# Mutating a minibinder against a VRR-NUC domain-containing protein

The target is a VRR-NUC domain-containing protein from Porphyromonadaceae bacterium.

Target sequence: MTQRTEADIQTEFFLKVRLLIKDIPDKLLYHVPNGEVRNVRVGAKLKRMGVVCGVPDVVLAIPNKSYHSLYIEFKACNGSQTKEQKEFQQQAEKAGSKYVICRSAYEAVKEIREYLNEK

Starting binder sequence: GELSEETREAIYELARMLGRGKYSKKELLNALKELREKIKGDPNYEFWKKIIEELIEFLKAQQ

Predicted complex (target, then binder):
């Protein structure tokens, strides 16, 4: 089997989560676009508009019993967090959010289901 | 392998439809079948075909 990219895992996740979990308000589960910017002028403009390095791929903006929100970072098989991603995680967890790393769509759907079961 | 942009867009459109929660089982099955046809030219077709067929069978099992 060909190695899956993070984008492929994320795409599969959104298809499955929308089918398998019906009670999520559609505007409160979303992807934050944080891809590479090839144009220096565009990159500088985005930073002036408040783009932050290390923001996770997916946000569930719904609180549960323990946390204010859930962040999901997708990683391919052996991928690891960047320094910026680790810094984001530390601040998010200190502020009361849950942060998880998922290596498959299955894992991420399971995390969403478990998170919502604690409401 | 990375999905073609055309295939990724098709999958995102279906996921957006599903998130609105207003579609009948028949409409969802038809949308999944249409997606399967759209991706036949994709280098990762066999992988995505498997996922789509799994979801089709899941929906059919829902009475």
């Amino acid at each position: 089997m060909t190695q899956r990219t993070e984008a492929d895992i994320q795409t599969e996740f959104f298809l499955k989560v929308r089918l398998l979990i019906k009670d999520i308000p559609d505007k409160l589960l979303y992807h934050v676009p944080n891809g590479e910017v090839r144009n220096v002028r565009v990159g500088a403009k985005l930073k002036r508009m408040g783009v932050v390095c290390g923001v996770p791929d997916v946000v569930l903006a719904i609180p549960n019993k323990s946390y204010h929100s859930l962040y999901i970072e997708f990683k391919a098989c052996n991928g690891s967090q960047t320094k910026e991603q680790k810094e984001f995680q530390q601040q998010a967890e200190k502020a009361g959010s849950k942060y998880v790393i998922c290596r498959s769509a299955y894992e991420a759907v399971k995390e969403i289901r478990e998170y919502l079961n604690e409401k | 392998g990375e999905l073609s942009e055309e295939t990724r867009e098709a999958i995102y459109e279906l996921a957006r439809m599903l998130g609105r929660g207003k579609y009948s089982k028949k409409e969802l099955l038809n949308a999944l079948k249409e997606l399967r046809e759209k991706i036949k030219g994709d280098p990762n077709y066999e992988f995505w075909k498997k996922i789509i067929e799994e979801l089709i069978e899941f929906l059919k099992a829902q009475q």

Every structure and binding outcome here comes from computation, not from experiment.

## Mutant 1: R8->H and A15->S

The mutations R8->H and A15->S, both in the binder's first helix, leave predicted binding about the same. The model cannot place either the starting design or this mutant reliably on the target, so there are no contacts to compare. The starting design remains the best design so far.

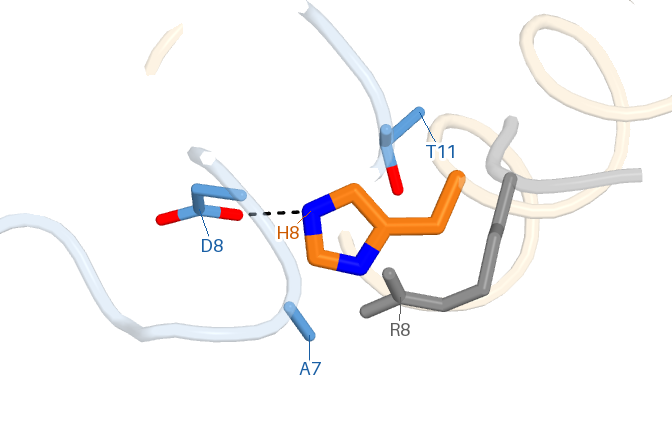
Binder R8->H with target A7, D8 and T11, showing the old side chain in gray, the new in orange and target residues in blue. Each close-up shows one of several predicted models, with close polar atoms joined by dashes; only those that persist from model to model count as bonds in the text.

## Mutant 2: E2->R and I11->M

Combining E2->R with I11->M makes no real difference to the score. Reversing a charge in the binder's N-terminal loop and putting a more flexible hydrophobic side chain in helix 1 leave the pose unresolved, and neither mutation is kept.

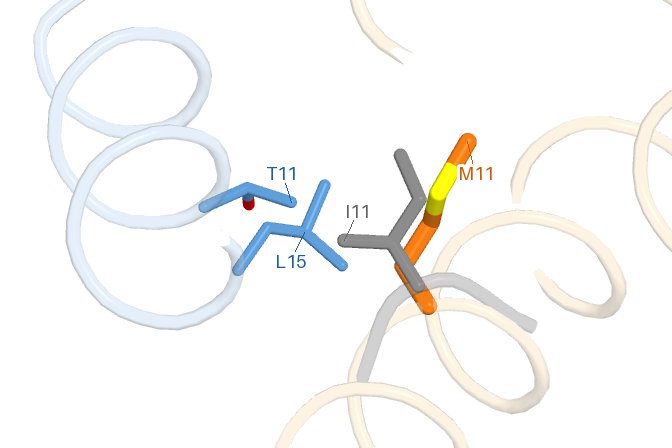
Binder I11->M with target T11 and L15.

## Mutant 3: W48->Q and I51->K

With W48->Q and I51->K, the binder is less likely to bind, by the model. Both replace hydrophobic side chains in helix 3 with polar ones, which may remove surface useful for folding or docking. Without a reliable pose, that is only a guess. The pair is dropped.

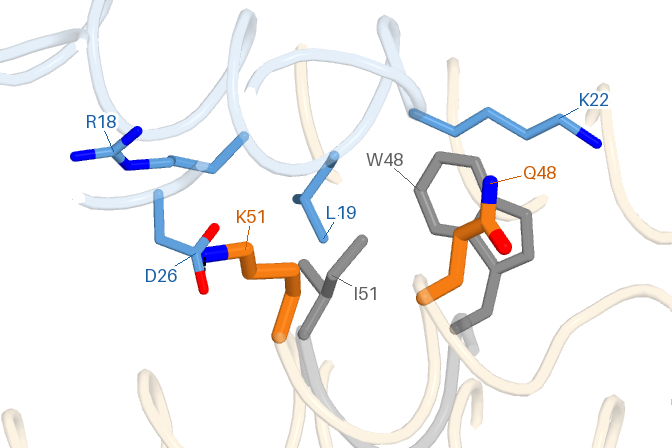
Binder W48->Q and I51->K with target R18, L19, K22 and D26, the old binder overlaid on the new pose.

## Mutant 4: G1->A and L55->K

The pair G1->A and L55->K is computed to be unfavorable and is discarded. The first adds a methyl group at the binder's N-terminus, and the second puts a charge in place of a helix 3 leucine. The pose stays uncertain, so contacts cannot apportion the loss.

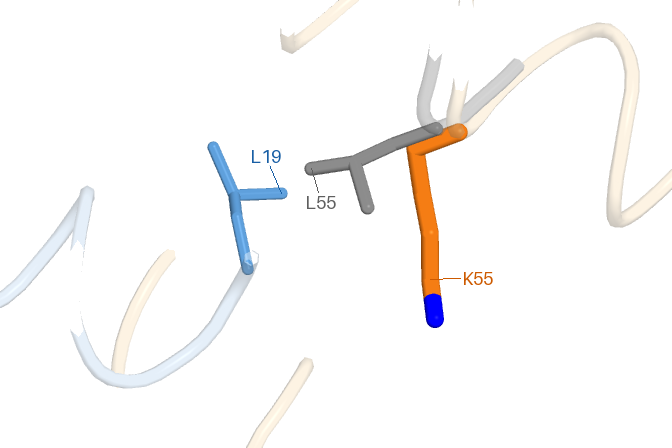
Binder L55->K with target L19, the old binder overlaid on the new pose.

## Mutant 5: R8->S and G19->Q

Making R8->S and G19->Q is expected neither to help nor to hurt. One helix 1 position loses its charge and another gains a polar side chain, but no dependable binding mode appears. The starting design stays.

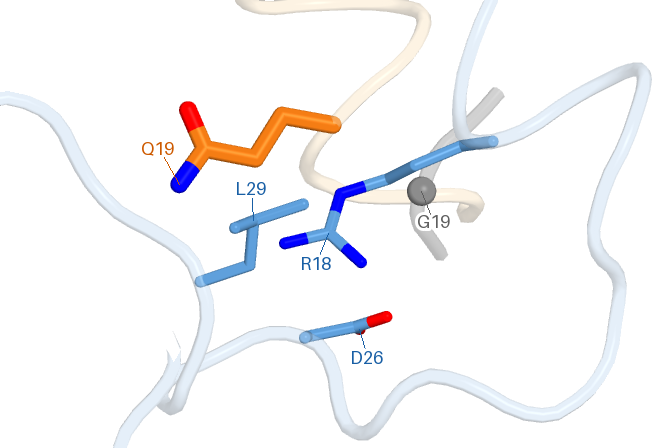
Binder G19->Q with target R18, D26 and L29.

## Mutant 6: G1->D and L55->K

The mutant carrying G1->D and L55->K is inferior by the score, again with no trustworthy pose. Lysine at binder position 55 has now accompanied two losses. That makes it the likelier cause, although position 1 changed both times too. Neither mutation is retained.

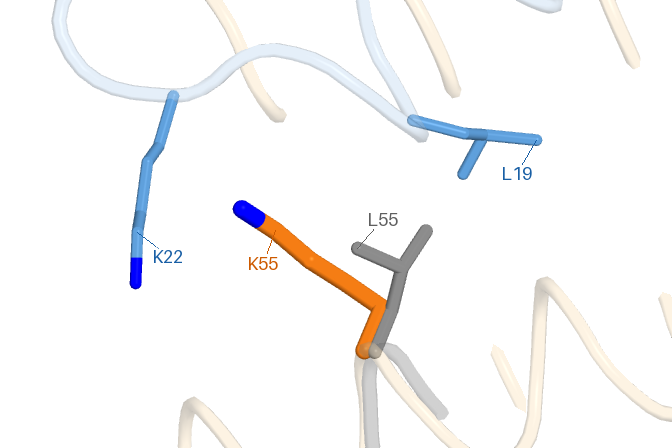
Binder L55->K with target L19 and K22, the old binder overlaid on the new pose.

## Mutant 7: E2->H and I51->D

Together, E2->H and I51->D are expected to hurt and are left behind. There are no reliable contacts to explain why. Mutants with either charge at binder position 51 have now lost ground, suggesting that this helix 3 site prefers a hydrophobic residue.

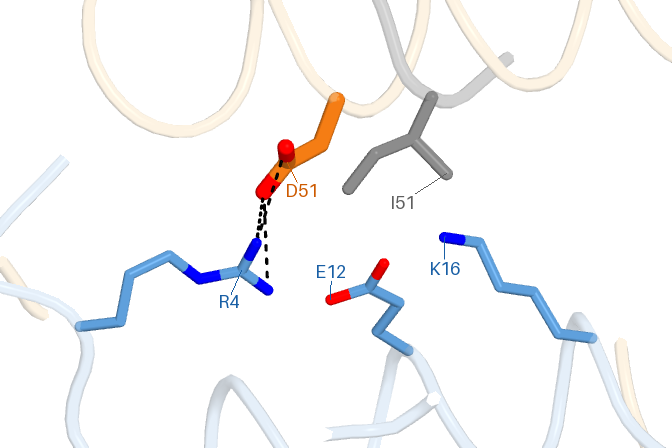
Binder I51->D with target R4, E12 and K16.

## Mutant 8: L18->M and G19->L

The neighboring mutations L18->M and G19->L are computed to be unfavorable. They put a flexible methionine and a bulky leucine near the end of helix 1, but the placement on the target is too uncertain to show what goes amiss. The starting design is still the best design so far.

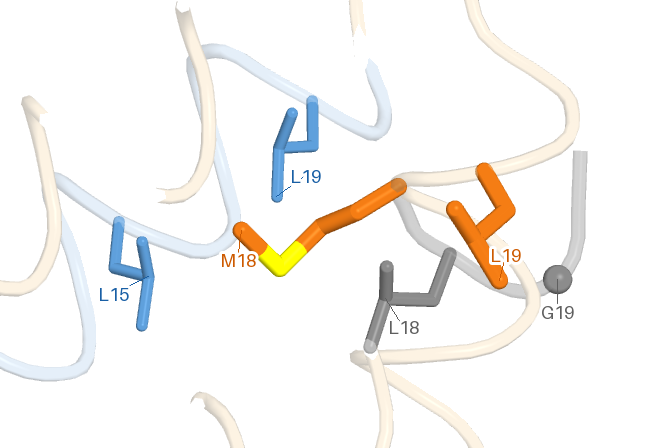
Binder L18->M and G19->L with target L15 and L19, the old binder overlaid on the new pose.

## Mutant 9: E2->S and L18->I

With E2->S and L18->I, the binder is far more likely to bind, by the model. A well-defined pose replaces the uncertain one: binder S2 hydrogen-bonds to target D8, and binder I18 rests against target R18 and L19.

Removing the glutamate may relieve repulsion from that aspartate, while isoleucine, branched close to the backbone, may fit the leucine and the arginine's hydrocarbon stem. Neither mutation was tried alone, so they share the credit. Both are carried forward in the new best design so far.

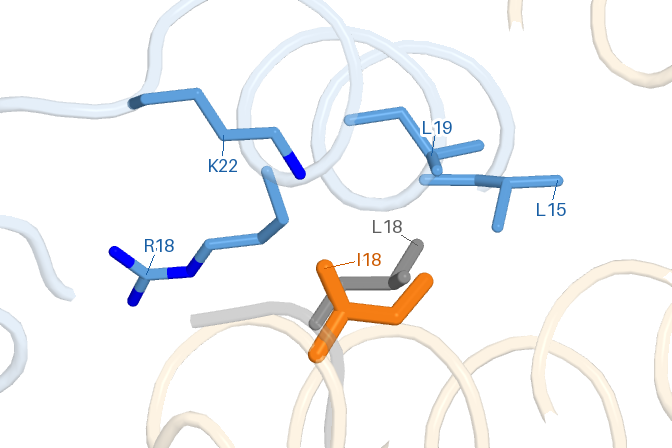
Binder L18->I with target L15, R18, L19 and K22.

## Mutant 10: Y12->F and A15->L

Introducing Y12->F and A15->L is expected to hurt greatly, and the defined pose disappears. In helix 1, binder Y12 had hydrogen-bonded to target Q10 and T11 while lying against T11 and F14, and binder A15 also touched target F14. Phenylalanine lacks tyrosine's hydroxyl, and leucine may crowd a space that suits alanine. Either could explain the loss, and mutant 9 stands.

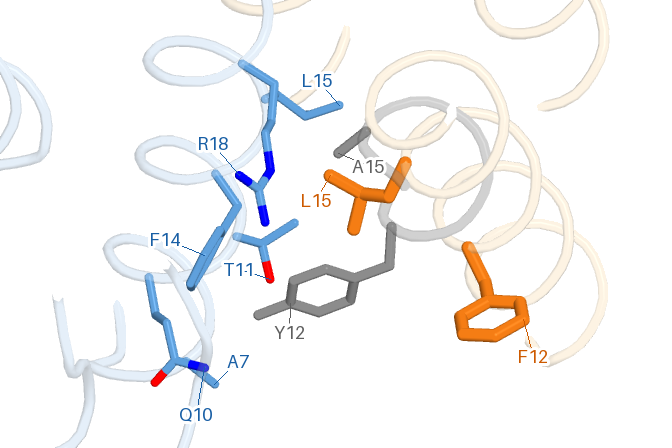
Binder Y12->F and A15->L with target A7, Q10, T11, F14, L15 and R18.

## Mutant 11: E9->Q and F47->R

The combination of E9->Q and F47->R is superior by the score. Binder position 9, in helix 1, has no consistent target contact before or after. In helix 3, binder F47 lay against target R4. The arginine keeps that contact and adds a hydrogen bond to the backbone of target T2, despite bringing its positive charge near R4.

The new bond is a plausible source of the gain, but both mutations also make the binder less negative, and their effects are not separated. This becomes the best design so far, with all four of its mutations carried forward.

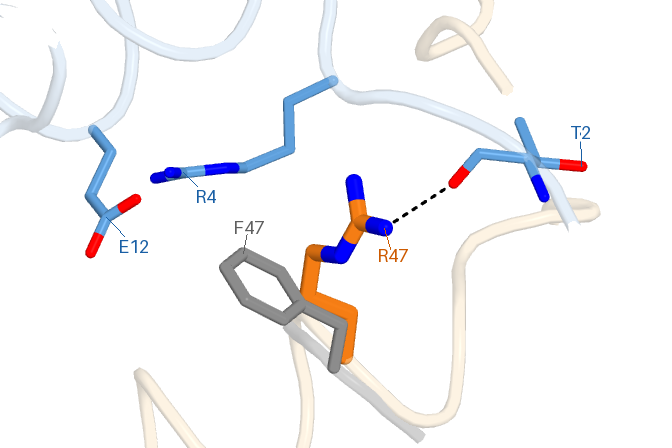
Binder F47->R with target T2, R4 and E12.

## Mutant 12: S2->Y and I18->M

Changing S2->Y and I18->M is computed to be strongly unfavorable, leaving no reliable pose. In the best design so far, binder S2 only grazes target T5 and D8, while binder I18 sits against target R18 and L19. Methionine at 18 also appeared in the unfavorable mutant 8, so shape may matter there as well as hydrophobicity. The bulky tyrosine could contribute too. Both are rejected.

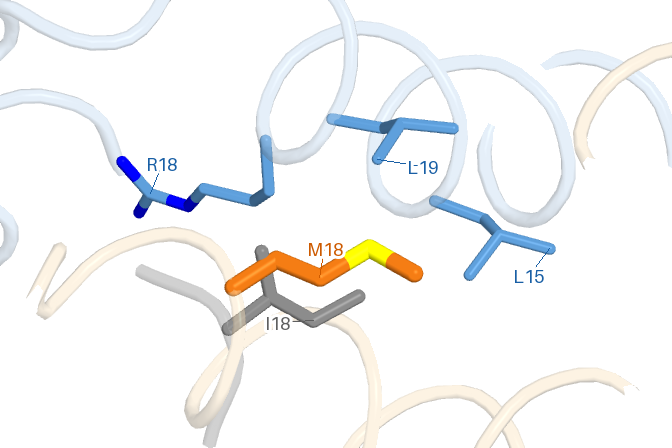
Binder I18->M with target L15, R18 and L19.

## Mutant 13: R8->A and Y12->W

The mutant with R8->A and Y12->W is far inferior by the score. Binder R8 had formed a salt bridge with target D8 and hydrogen bonds to target T11 and the A7 backbone. Binder Y12 had bonded to target Q10 and T11 and leaned on F14. Neither replacement holds a lasting contact, and a new one between binder A15 and target L15 does not compensate.

Alanine cannot make arginine's polar interactions, and tryptophan has a different shape from tyrosine and no hydroxyl. The earlier neutral mutants at position 8 probably had no settled interface to lose. This pair is dropped.

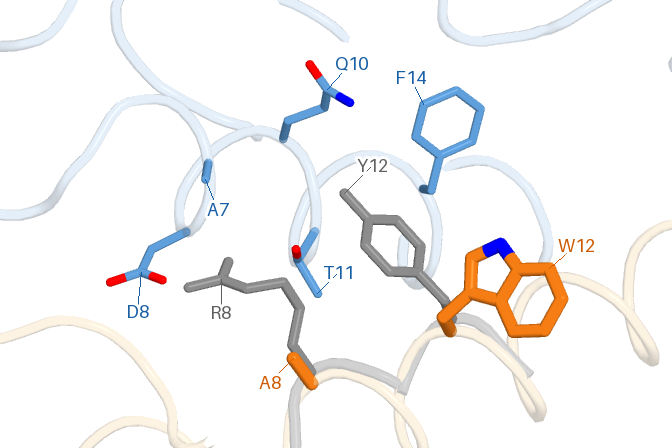
Binder R8->A and Y12->W with target A7, D8, Q10, T11 and F14.

## Mutant 14: I11->V and Q62->R

Pairing I11->V with Q62->R leaves the binder about as likely to bind, by the model. The smaller valine keeps isoleucine's contacts with target T11 and L15. Near the binder's C-terminus, Q62 had no regular partner, while R62 reaches target K22, a like charge. Binder L59 also loses touch with target L19. With no net gain, mutant 11 stays.

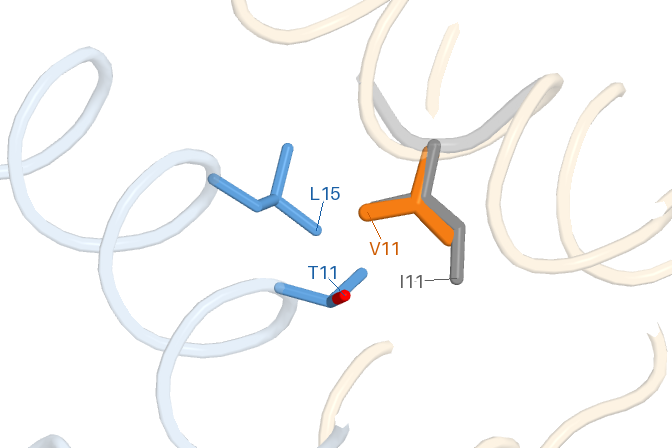
Binder I11->V with target T11 and L15.

## Mutant 15: L55->A and Q62->R

The computed effect of L55->A with Q62->R is roughly neutral. Binder L55 covered target L15, K16 and L19, whereas alanine reaches only L15. Binder R62, unlike the glutamine, touches target L19 and hydrogen-bonds to the backbone of target R18. Binder W48 gains a contact with target D8, and binder E54 forms a salt bridge with target K16 while nearing the like-charged E12.

These gains may offset the lost packing. Position 55 seems to tolerate a small nonpolar residue better than the lysine tried earlier, though the background differs. Neither mutation is adopted.

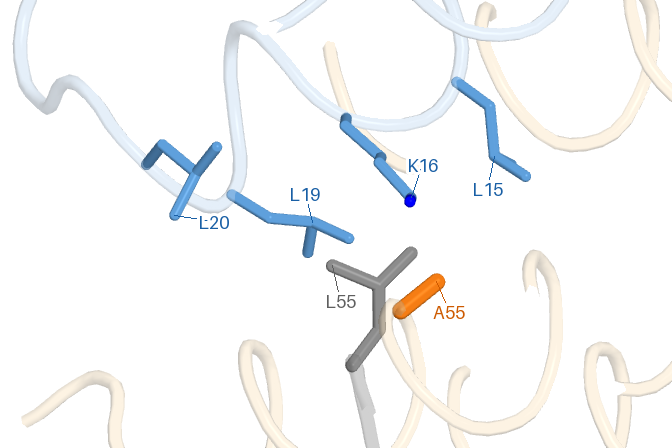
Binder L55->A with target L15, K16, L19 and L20.

## Mutant 16: L28->V and L32->V

The helix 2 mutations L28->V and L32->V are expected to hurt badly. Binder L28 rested on target L19, which V28 only brushes, and the faint contact from binder position 32 to that leucine vanishes. Binder K25 also comes near the like-charged target K22. These changes seem small for such a loss, so the shorter valines, which favor helices less than leucine does, may also disturb the binder's core. Both leucines stay.

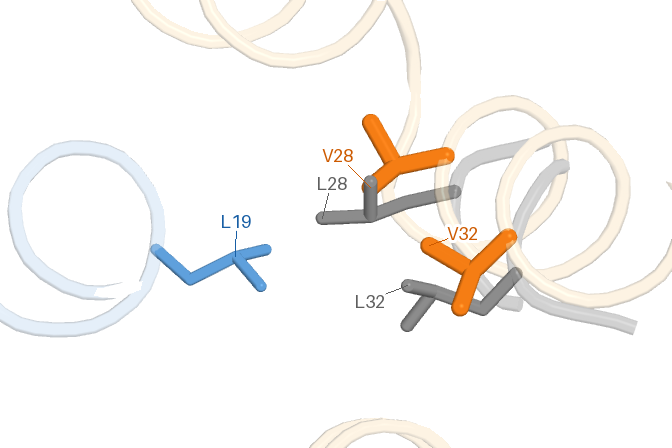
Binder L28->V and L32->V with target L19.

## Mutant 17: Y12->L and A15->W

With Y12->L and A15->W, the design is much less likely to bind, by the model. Binder L12 still touches target F14 but loses tyrosine's hydrogen bonds to target Q10 and T11. Binder W15 keeps alanine's contact with target F14 and adds packing and a backbone hydrogen bond with target R18.

Elsewhere, binder W48 reaches target L15. Binder R8 gains a hydrogen bond to target Q10 but gives up target A7 and the D8 salt bridge. The added bulk may shift helix 1, and the new contacts apparently do not repay the broken polar ones. The pair is not kept.

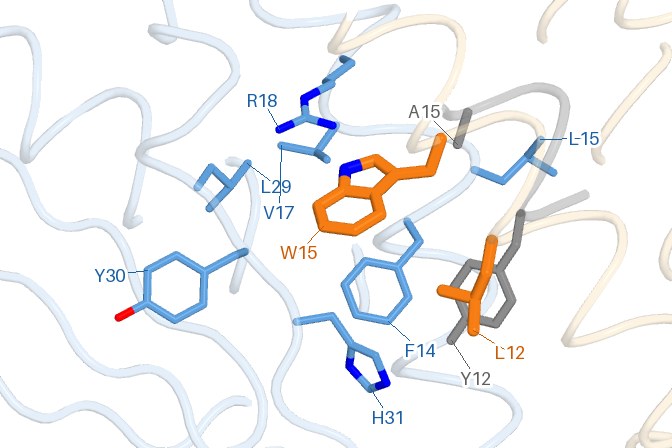
Binder Y12->L and A15->W with target F14, L15, V17, R18, L29, Y30 and H31.

## The resulting design

The best design overall is mutant 11, carrying E2->S, E9->Q, L18->I and F47->R. It has a well-defined modelled interface and is far superior to the start by the score.

Final binder sequence: GSLSEETRQAIYELARMIGRGKYSKKELLNALKELREKIKGDPNYERWKKIIEELIEFLKAQQ

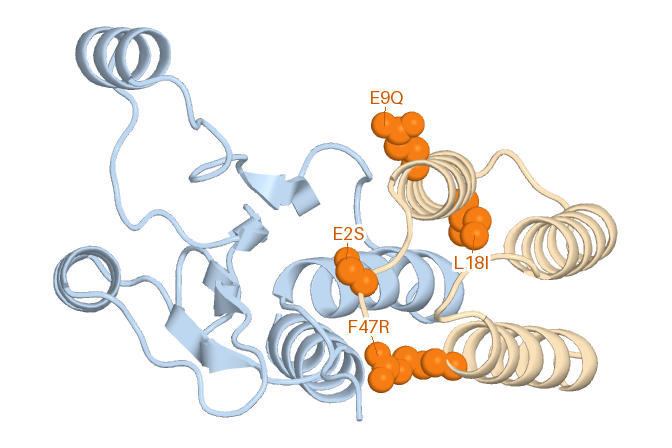
The whole final complex, with the target in pale blue, the binder in pale orange and side chains that differ from the start as orange spheres.

## What this target wants from a binder

The predictions favor a binder that covers the target helix from A7 to L20 with both polar and hydrophobic contacts. At the polar end, they favor arginine at binder position 8, pairing with target D8, and tyrosine at 12, bonding to target Q10 and T11. Arginine at 47 reaches the backbone of target T2, and serine suits position 2. Binder L3 adds a backbone hydrogen bond to target D8, and binder R20 a salt bridge with target D26, though neither was varied.

For the hydrophobic patch, the predictions favor alanine at binder position 15 against target F14 and isoleucine at 18 against target R18 and L19. Binder I11, L14 and L55 cover target L15, and binder L28, L55, F58 and L59 gather around target L19. Binder W48 and I51 lie against target E12. Valine at 11 and alanine at 55 appear tolerable, each tested alongside R62.

The predictions argue against replacing binder Y12, removing R8 from a formed interface, adding bulk at 15, using methionine at 18, placing charges at 51 or lysine at 55, and shortening L28 and L32. All of these were tested in pairs, so each single-position preference remains an inference.